A phenylalanine in a loop is the most distinctive residue of this site, an aromatic ring beside a helix that mixes small hydrophobic side chains with charged ones. The target is a translation initiation factor 3 C-terminal domain-containing protein from Pentapetalae, possibly just one domain of it, and the binder is a helical miniprotein of 94 residues. Every structure and outcome here is computed, and none is measured.

Target sequence: MDLKELKMGYNIDVHDYSVRLKAAQKFLKDGDKVKVIVNLKGRENEFRAKAVELLKQFQIDVGELATLEGKNFKDRNMFIVLVPNKILLQKAQDQPKEND

Starting binder: HKKKKEKKKKEKEKREKKIKKIEKKIRKLMKKAEKLIKKLEKGKSEKLEDEILDVFWDIFGYRRIMKKEDPKKGEKFEKEFKKLMDEFDEILNQ

The predicted pose of the binder on its target:
């Protein structure tokens, strides 16, 4: 289990957001943790609430693939950590049938 | 005819109950945010800032559900919530 990092600006466009969402879904399906980061620079303190909104939207869009392990809103390096849904990972279903 | 109308009525009532529960939760969270913002105005604190952002985190989640289930109410809550966010940002810029 590795920790993958995905970074975005608070004003990320729809295409770049979609690319990152698809990457997160792949990492989670592979069993990796995903740290989703919104970097705020300089005078971007007034956009902290927007960063929280973006991070919440990302968690919702990932949906059942993950559970929230933690979040940090304390400084300009704002992030959440998503972990693979343990129920999906703990189910091993690859057992071939023998008919002969 | 009457059976189909009765099923539609039951589904509408169930959806309205869901909307009312979400609305109640949002209003509680917005009151909590408002109280914390008033405390922040009287004395800035990193702890209060963090608490307010945690409440905003929850409001953003319920707002998205409300906008899907009742767009008119969702838009109303969006406007009210924007007022709280603007107040928060104004205090941080003092």
């Amino acid at each position: 289990m590795d920790l993958k990092e995905l970074k975005m600006g608070y004003n990320i466009d729809v295409h770049d957001y979609s690319v990152r969402l698809k990457a997160a879904q792949k990492f989670l399906k592979d069993g990796d943790k995903v740290k989703v980061i919104v970097n705020l620079k300089g005078r971007e303190n007034e956009f902290r609430a927007k960063a929280v909104e973006l991070l919440k939207q990302f968690q919702i869009d990932v949906g059942e693939l993950a559970t929230l392990e933690g979040k940090n809103f304390k400084d300009r390096n704002m992030f959440i950590v998503l972990v693979p849904n343990k129920i999906l990972l703990q189910k091993a279903q690859d057992q071939p049938k023998e008919n002969d | 005819h009457k059976k189909k109308k009765e099923k539609k009525k039951k589904e509408k009532e169930k959806r309205e109950k869901k909307i009312k529960k979400i609305e109640k939760k949002i209003r509680k969270l917005m009151k909590k945010a408002e109280k914390l913002i008033k405390k922040l105005e009287k004395g800035k604190s990193e702890k209060l800032e963090d608490e307010i952002l945690d409440v905003f985190w929850d409001i953003f989640g319920y707002r998205r559900i409300m906008k899907k289930e009742d767009p008119k109410k969702g838009e109303k809550f969006e406007k009210e919530f924007k007022k709280l966010m603007d107040e928060f940002d104004e205090i941080l810029n003092q």

The binder initially meets the target through its second helix, with Leu53 and Trp57 against that phenylalanine, target Phe73. Each mutant is made from, and compared with, the best design so far, called the incumbent.

## A hydroxyl at 60

What does changing binder Phe60 to Tyr do? Predicted affinity falls. The ring still rests on target Val52, Glu53 and Lys56, and its hydroxyl adds a hydrogen bond to the backbone of target Ala49. That bond may not repay the cost of taking the hydroxyl out of water.

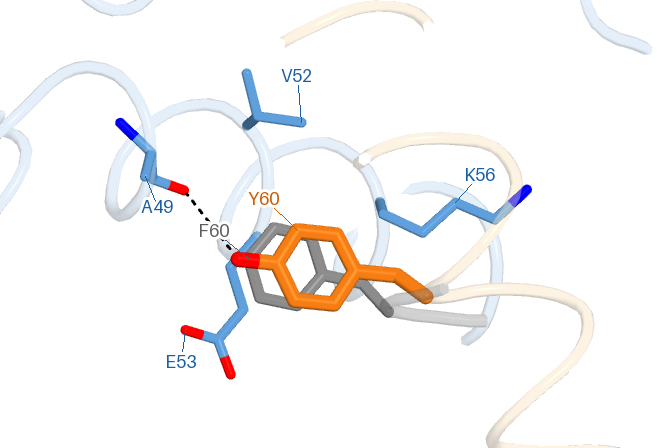
Binder Phe60 to Tyr beside target Ala49, Val52, Glu53 and Lys56, with the old side chain gray, the new one orange and the target's residues blue. Dashes in these pictures mark polar contacts in a single prediction; some don't hold up in repeat predictions, and the text doesn't count them.

## Tyrosine at 63

How does binder Arg63 to Tyr fare? Predicted affinity holds about level. The salt bridge to target Glu53 dwindles to a glancing touch, while binder Asn93 gains a hydrogen bond to target Glu46, perhaps compensating. The incumbent stays.

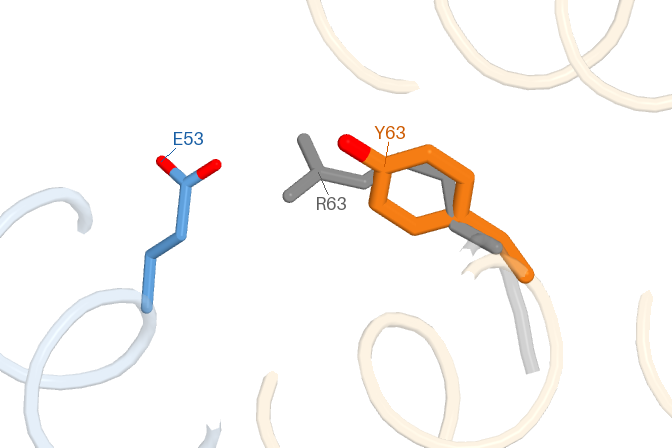
Binder Arg63 to Tyr beside target Glu53.

## Branching at 53

Does binder Leu53 to Ile matter? Predicted affinity hardly moves, so leucine stays. Both isomers lie against target Arg48, Val52 and Phe73, suggesting that this patch accepts either branching pattern.

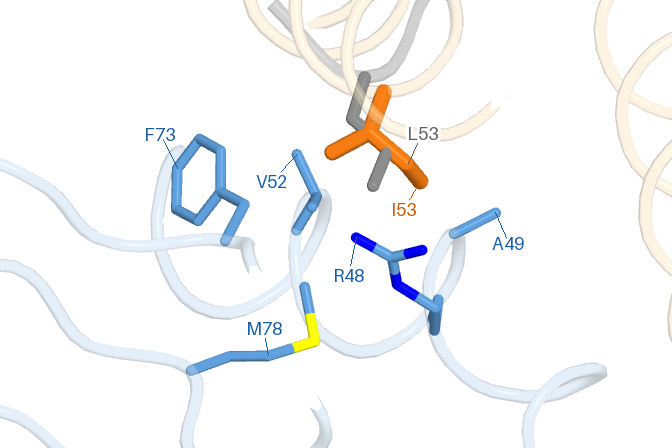
Binder Leu53 to Ile among target Arg48, Ala49, Val52, Phe73 and Met78.

## A larger ring at 56

What comes of binder Phe56 to Trp? Predicted affinity is much the same, and the substitution is dropped. Either ring leans on target Ala49, so the added bulk finds no new partner.

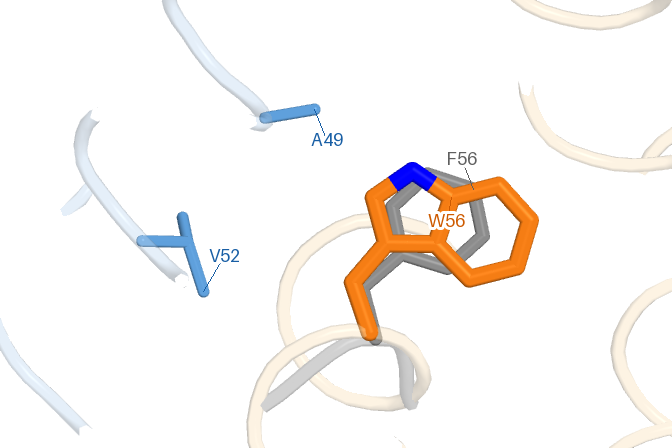
Binder Phe56 to Trp near target Ala49 and Val52.

## Amides along the helix

What if the binder takes Trp57 to Gln, Phe60 to Asn and Gly61 to Asn together? Predicted affinity falls steeply, and the mutant cannot be placed reliably on the target. In the incumbent, Trp57 spans target Val52, Leu55, Lys56, Gln59, Leu68, Lys71, Phe73 and Ile80, with binder Phe60 alongside and Gly61 only grazing the surface. Amides probably cover this largely hydrophobic patch poorly, though no single substitution can be blamed.

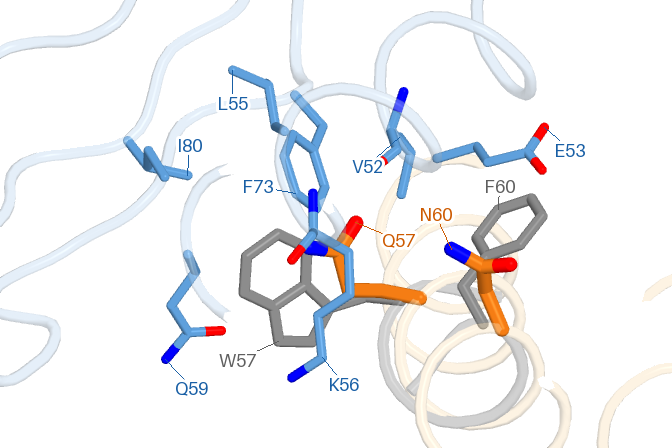
Binder Trp57 to Gln and Phe60 to Asn, laid onto the earlier pose near target Val52, Lys56, Phe73 and Ile80.

## Changing the charges

How does the binder respond to Asp50 to Gln, Asp54 to Arg and Arg64 to Gln? Predicted affinity falls sharply, and no dependable pose emerges. The original residues respectively touch target Lys74, pair with target Lys71 and pair with target Asp61. An arginine facing Lys71 could be repelled, but its effect is not isolated.

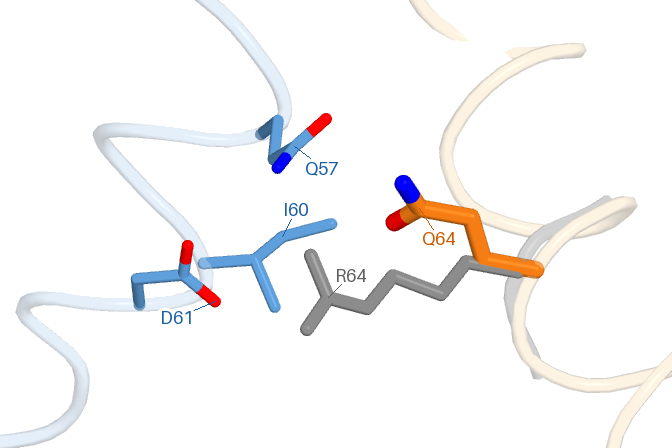
Binder Arg64 to Gln, laid onto the earlier pose near target Gln57, Ile60 and Asp61.

## Arginine and tyrosines

Where do binder Leu53 to Arg, Trp57 to Tyr and Phe60 to Tyr lead? There is a large fall in predicted affinity, with no trustworthy pose. All three original residues pack against target Val52. The mutant brings polar groups to that surface and a positive charge near target Arg48, either of which could contribute.

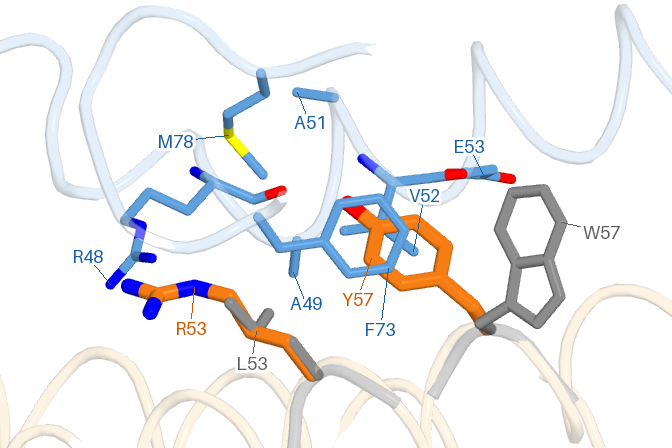
Binder Trp57 to Tyr and Leu53 to Arg, laid onto the earlier pose near target Arg48, Val52 and Phe73.

## Methionine at 53

What about binder Leu53 to Met? Predicted affinity falls. Methionine keeps target Val52 and Phe73 but loses target Arg48, as does the salt bridge from binder Glu49. A flexible, unbranched chain may fill this spot less snugly than leucine or isoleucine.

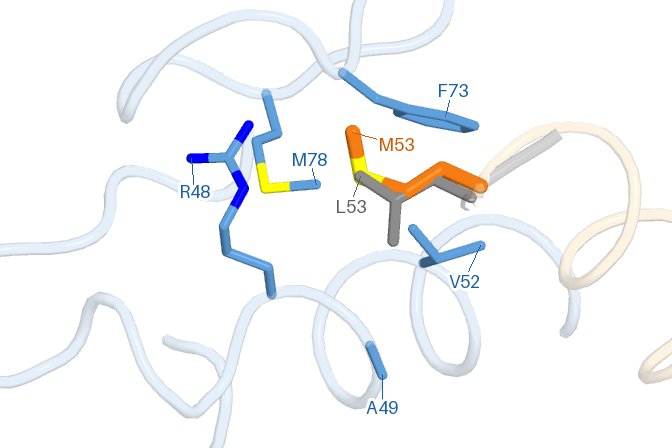
Binder Leu53 to Met among target Arg48, Val52, Phe73 and Met78.

## An aliphatic chain at 60

What follows from binder Phe60 to Ile? Predicted affinity is about unchanged, and the incumbent stands. Isoleucine covers the same target residues, Val52, Glu53 and Lys56, while binder Asn93 settles against target Glu46. Hydrophobic packing seems to matter more here than aromaticity.

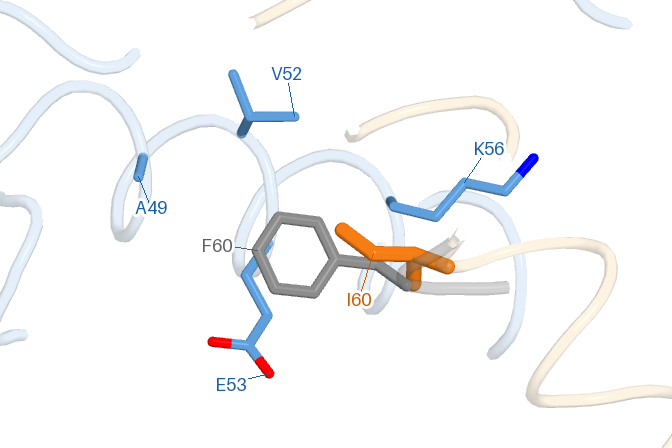
Binder Phe60 to Ile beside target Ala49, Val52, Glu53 and Lys56.

## Histidine at 64

How does binder Arg64 to His turn out? Predicted affinity rises sharply, and this mutant becomes the incumbent. Histidine keeps the packing on target Ile60 but gives up the salt bridge to target Asp61, while binder Phe88, in the third helix, now meets target Ala49. A compact ring may suit Ile60 better than a long charged chain, though the contacts hardly explain so large a gain.

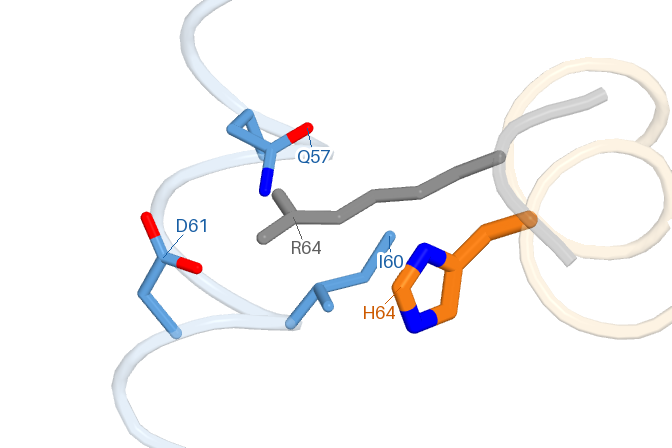
Binder Arg64 to His near target Gln57, Ile60 and Asp61.

## Tyrosine at 60 with His64

With His64 in place, what does binder Phe60 to Tyr do? Predicted affinity falls again. The packing is preserved and the hydrogen bond to the backbone of target Ala49 returns, strengthening the inference that the hydroxyl costs more than it earns.

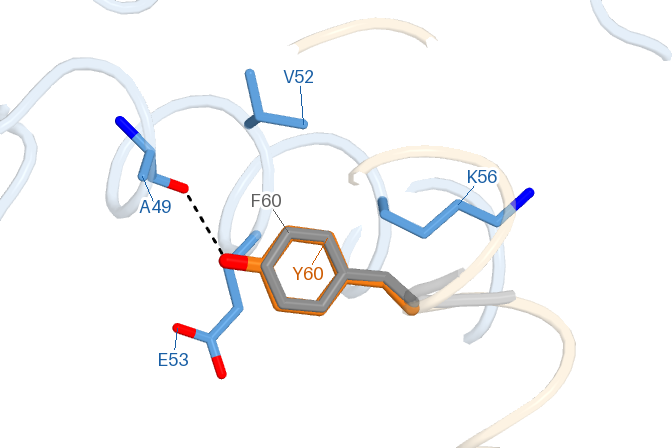
Binder Phe60 to Tyr beside target Ala49, Val52, Glu53 and Lys56.

## Substitutions across two helices

How do binder Leu53 to Phe, Phe60 to Met and Leu92 to Lys combine? Predicted affinity falls a long way. Positions 53 and 60 keep their partners, but Lys92 lacks leucine's packing on target Glu46. Binder Phe56 also loses target Ala49, and binder Trp57 loses target Val52. A bulkier residue at 53 might displace these neighbours, but the causes are entangled.

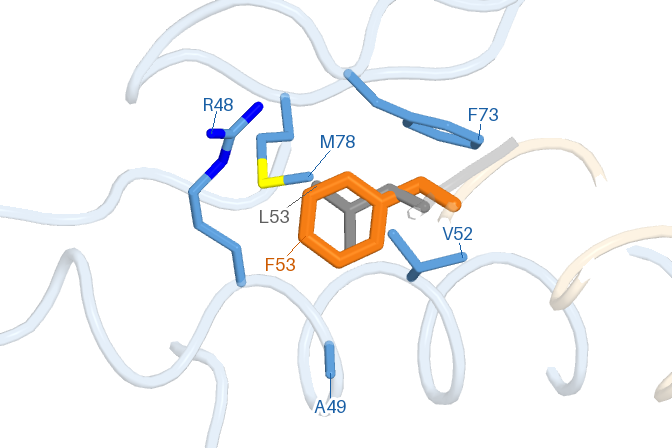
Binder Leu53 to Phe among target Arg48, Ala49, Val52 and Phe73.

## Tryptophan at 63

What is the effect of binder Arg63 to Trp? Predicted affinity falls. The salt bridge to target Glu53 is lost, although binder His64 gains a hydrogen bond to target Gln57 and binder Met85 reaches target Ala49. Since tyrosine shed the same bridge without clear cost on an earlier incumbent, tryptophan's bulk may be involved.

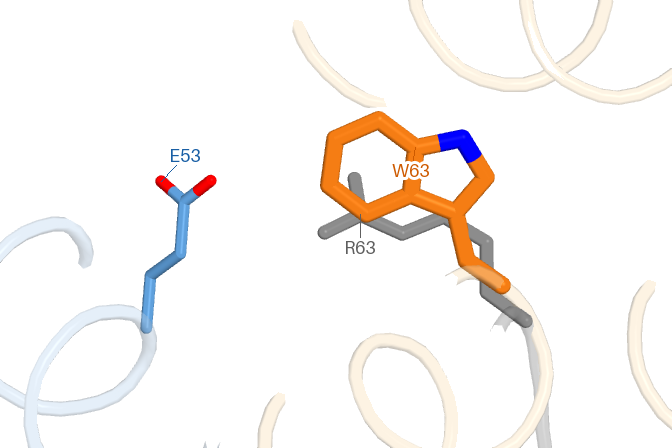
Binder Arg63 to Trp beside target Glu53.

## Positions 49, 53 and 85

What happens with binder Glu49 to Asp, Leu53 to Phe and Met85 to Arg? The fall in predicted affinity is large. The shorter acid no longer bridges to target Arg48, Arg85 only brushes target Ala49, and binder Phe88 loses that alanine. Phe53 keeps leucine's partners, and although both mutants carrying it fare badly, neither tests it alone.

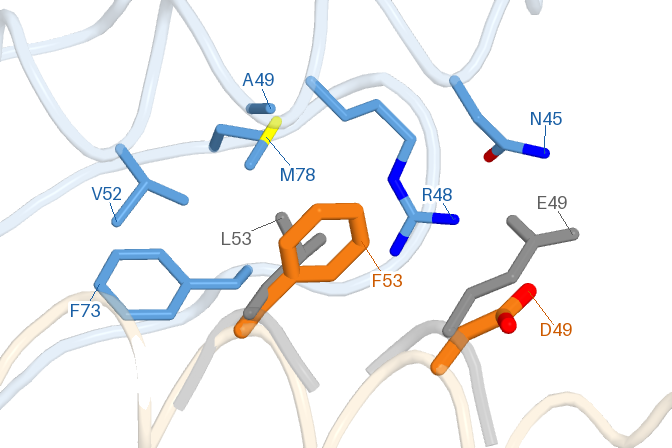
Binder Leu53 to Phe and Glu49 to Asp near target Asn45, Arg48, Val52 and Phe73.

## Positions 7, 54 and 60

How does the binder do with Lys7 to Gln, Asp54 to Glu and Phe60 to Tyr? Predicted affinity falls. Position 7 has no lasting target contact, while Glu54 keeps the salt bridge to target Lys71 and adds packing on target Phe73. Tyr60 bonds to the target backbone as before and, given its showing alone, could account for the fall.

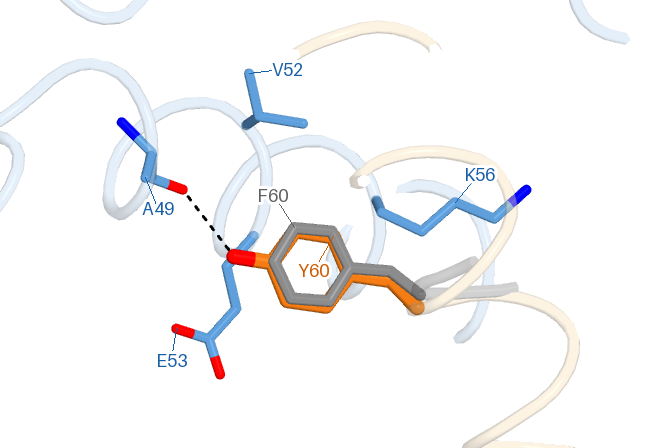
Binder Phe60 to Tyr beside target Ala49, Val52, Glu53 and Lys56.

## An amide at 54

What does binder Asp54 to Asn bring? Predicted affinity rises, making this the new incumbent. The salt bridge to target Lys71 becomes a hydrogen bond, and asparagine also packs against target Phe73. A neutral amide may be easier to bury beside that ring, and the gain comes even though binder Glu49 and Asp50 lose salt bridges to target Arg48.

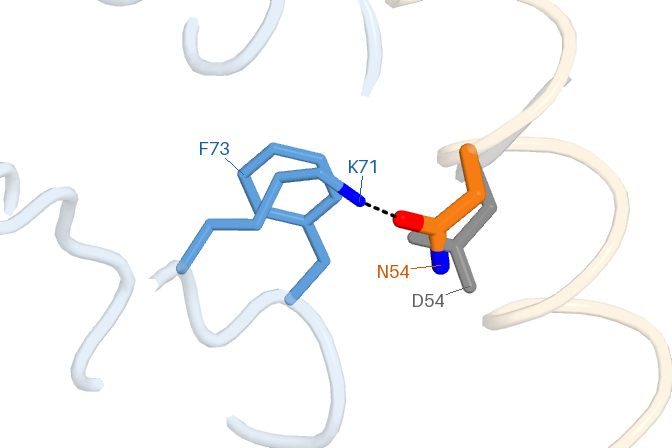
Binder Asp54 to Asn beside target Lys71 and Phe73.

## Positions 49, 50 and 92

What results from binder Glu49 to Trp, Asp50 to Glu and Leu92 to Asn? Predicted affinity falls. Trp49 gains packing on target Asn45 and Arg48, Glu50 stays against target Lys74, and Asn92 meets target Glu46. The binder's own Glu46 also pairs with target Arg48. These added contacts leave the fall unexplained.

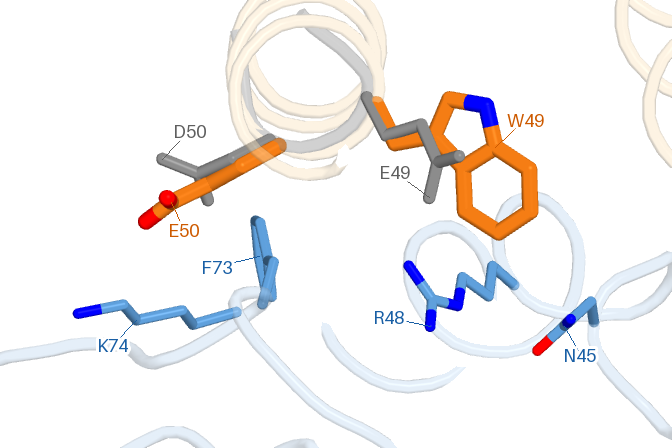
Binder Asp50 to Glu and Glu49 to Trp near target Asn45, Arg48, Phe73 and Lys74.

## Positions 29, 50 and 57

How do binder Leu29 to His, Asp50 to Asn and Trp57 to Phe work out? Predicted affinity stays about level, so none is kept. Position 29 makes no steady contact with the target, and Asn50 still touches target Lys74. Phe57 gives up target Leu55 and Gln59 but holds Val52, Lys56, Leu68, Lys71, Phe73 and Ile80, suggesting that the smaller ring covers what matters.

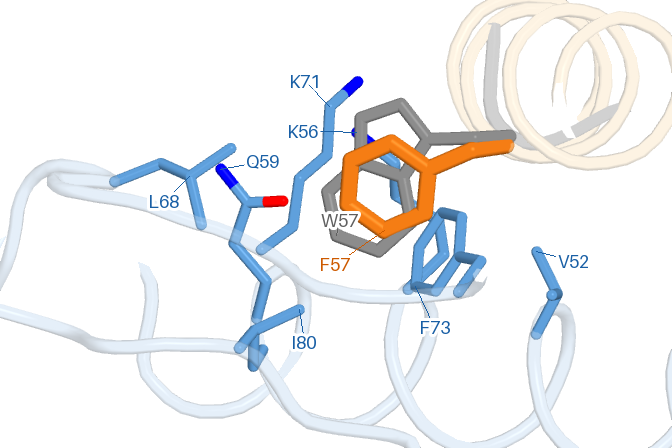
Binder Trp57 to Phe among target Val52, Lys56, Gln59, Leu68, Lys71, Phe73 and Ile80.

## Positions 57, 81 and 89

What do binder Trp57 to Phe, Phe81 to Ile and Asp89 to Asn do together? Predicted affinity rises, and all three are kept. Phe57 makes the same contacts as in the previous mutant, and position 81 has no steady target partner. Asn89 packs on target Glu46 and hydrogen-bonds to its backbone, plausibly helped by removing a negative charge beside that acid. Binder Met85 gains target Ala49 as binder Phe56 loses it. No one substitution can claim the credit.

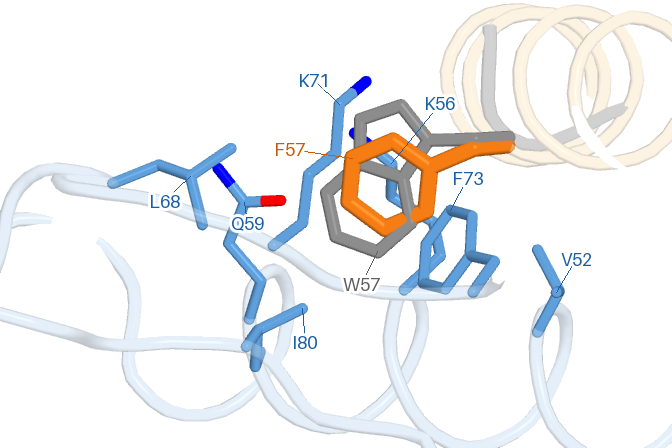
Binder Trp57 to Phe among target Val52, Lys56, Gln59, Leu68, Lys71, Phe73 and Ile80.

## What the target wants

The best design carries Asp54 to Asn, Trp57 to Phe, Arg64 to His, Phe81 to Ile and Asp89 to Asn. Its predicted affinity is far above that of the start, and its interface is modelled with confidence.

Final binder: HKKKKEKKKKEKEKREKKIKKIEKKIRKLMKKAEKLIKKLEKGKSEKLEDEILNVFFDIFGYRHIMKKEDPKKGEKFEKEIKKLMDEFNEILNQ

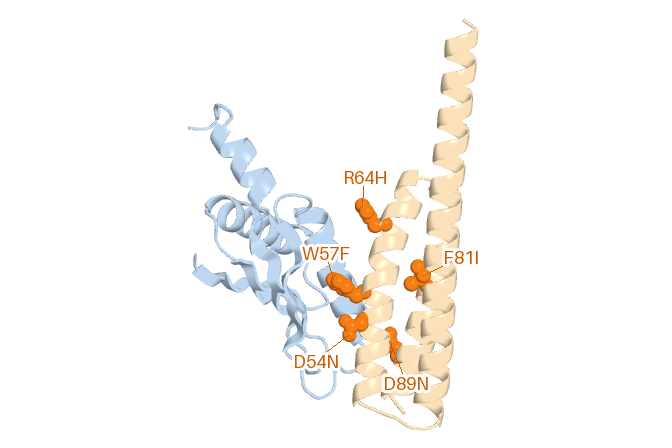
The final complex, with the target pale blue, the binder pale orange and the side chains that differ from the start as orange spheres.

The predictions favor a hydrophobic stripe over target Val52 and Phe73: leucine or isoleucine at binder position 53, phenylalanine or tryptophan at 57, and phenylalanine or isoleucine at 60. Around it, they prefer binder Asn54 beside target Lys71 and Phe73, and binder His64 on target Ile60, each in place of a salt-bridging residue. Binder Arg63 remains paired with target Glu53. The third helix adds Met85 and Phe88 on target Ala49, and Asn89 and Asn93 at target Glu46, though their separate contributions are untested.

The predictions argue against tyrosine at binder position 60, methionine at 53 and tryptophan at 63. Less certainly, since these came in combinations, they discourage phenylalanine at 53, arginine at 54 and making several stripe positions polar at once. An added hydrogen bond or salt bridge does not by itself promise higher predicted affinity here.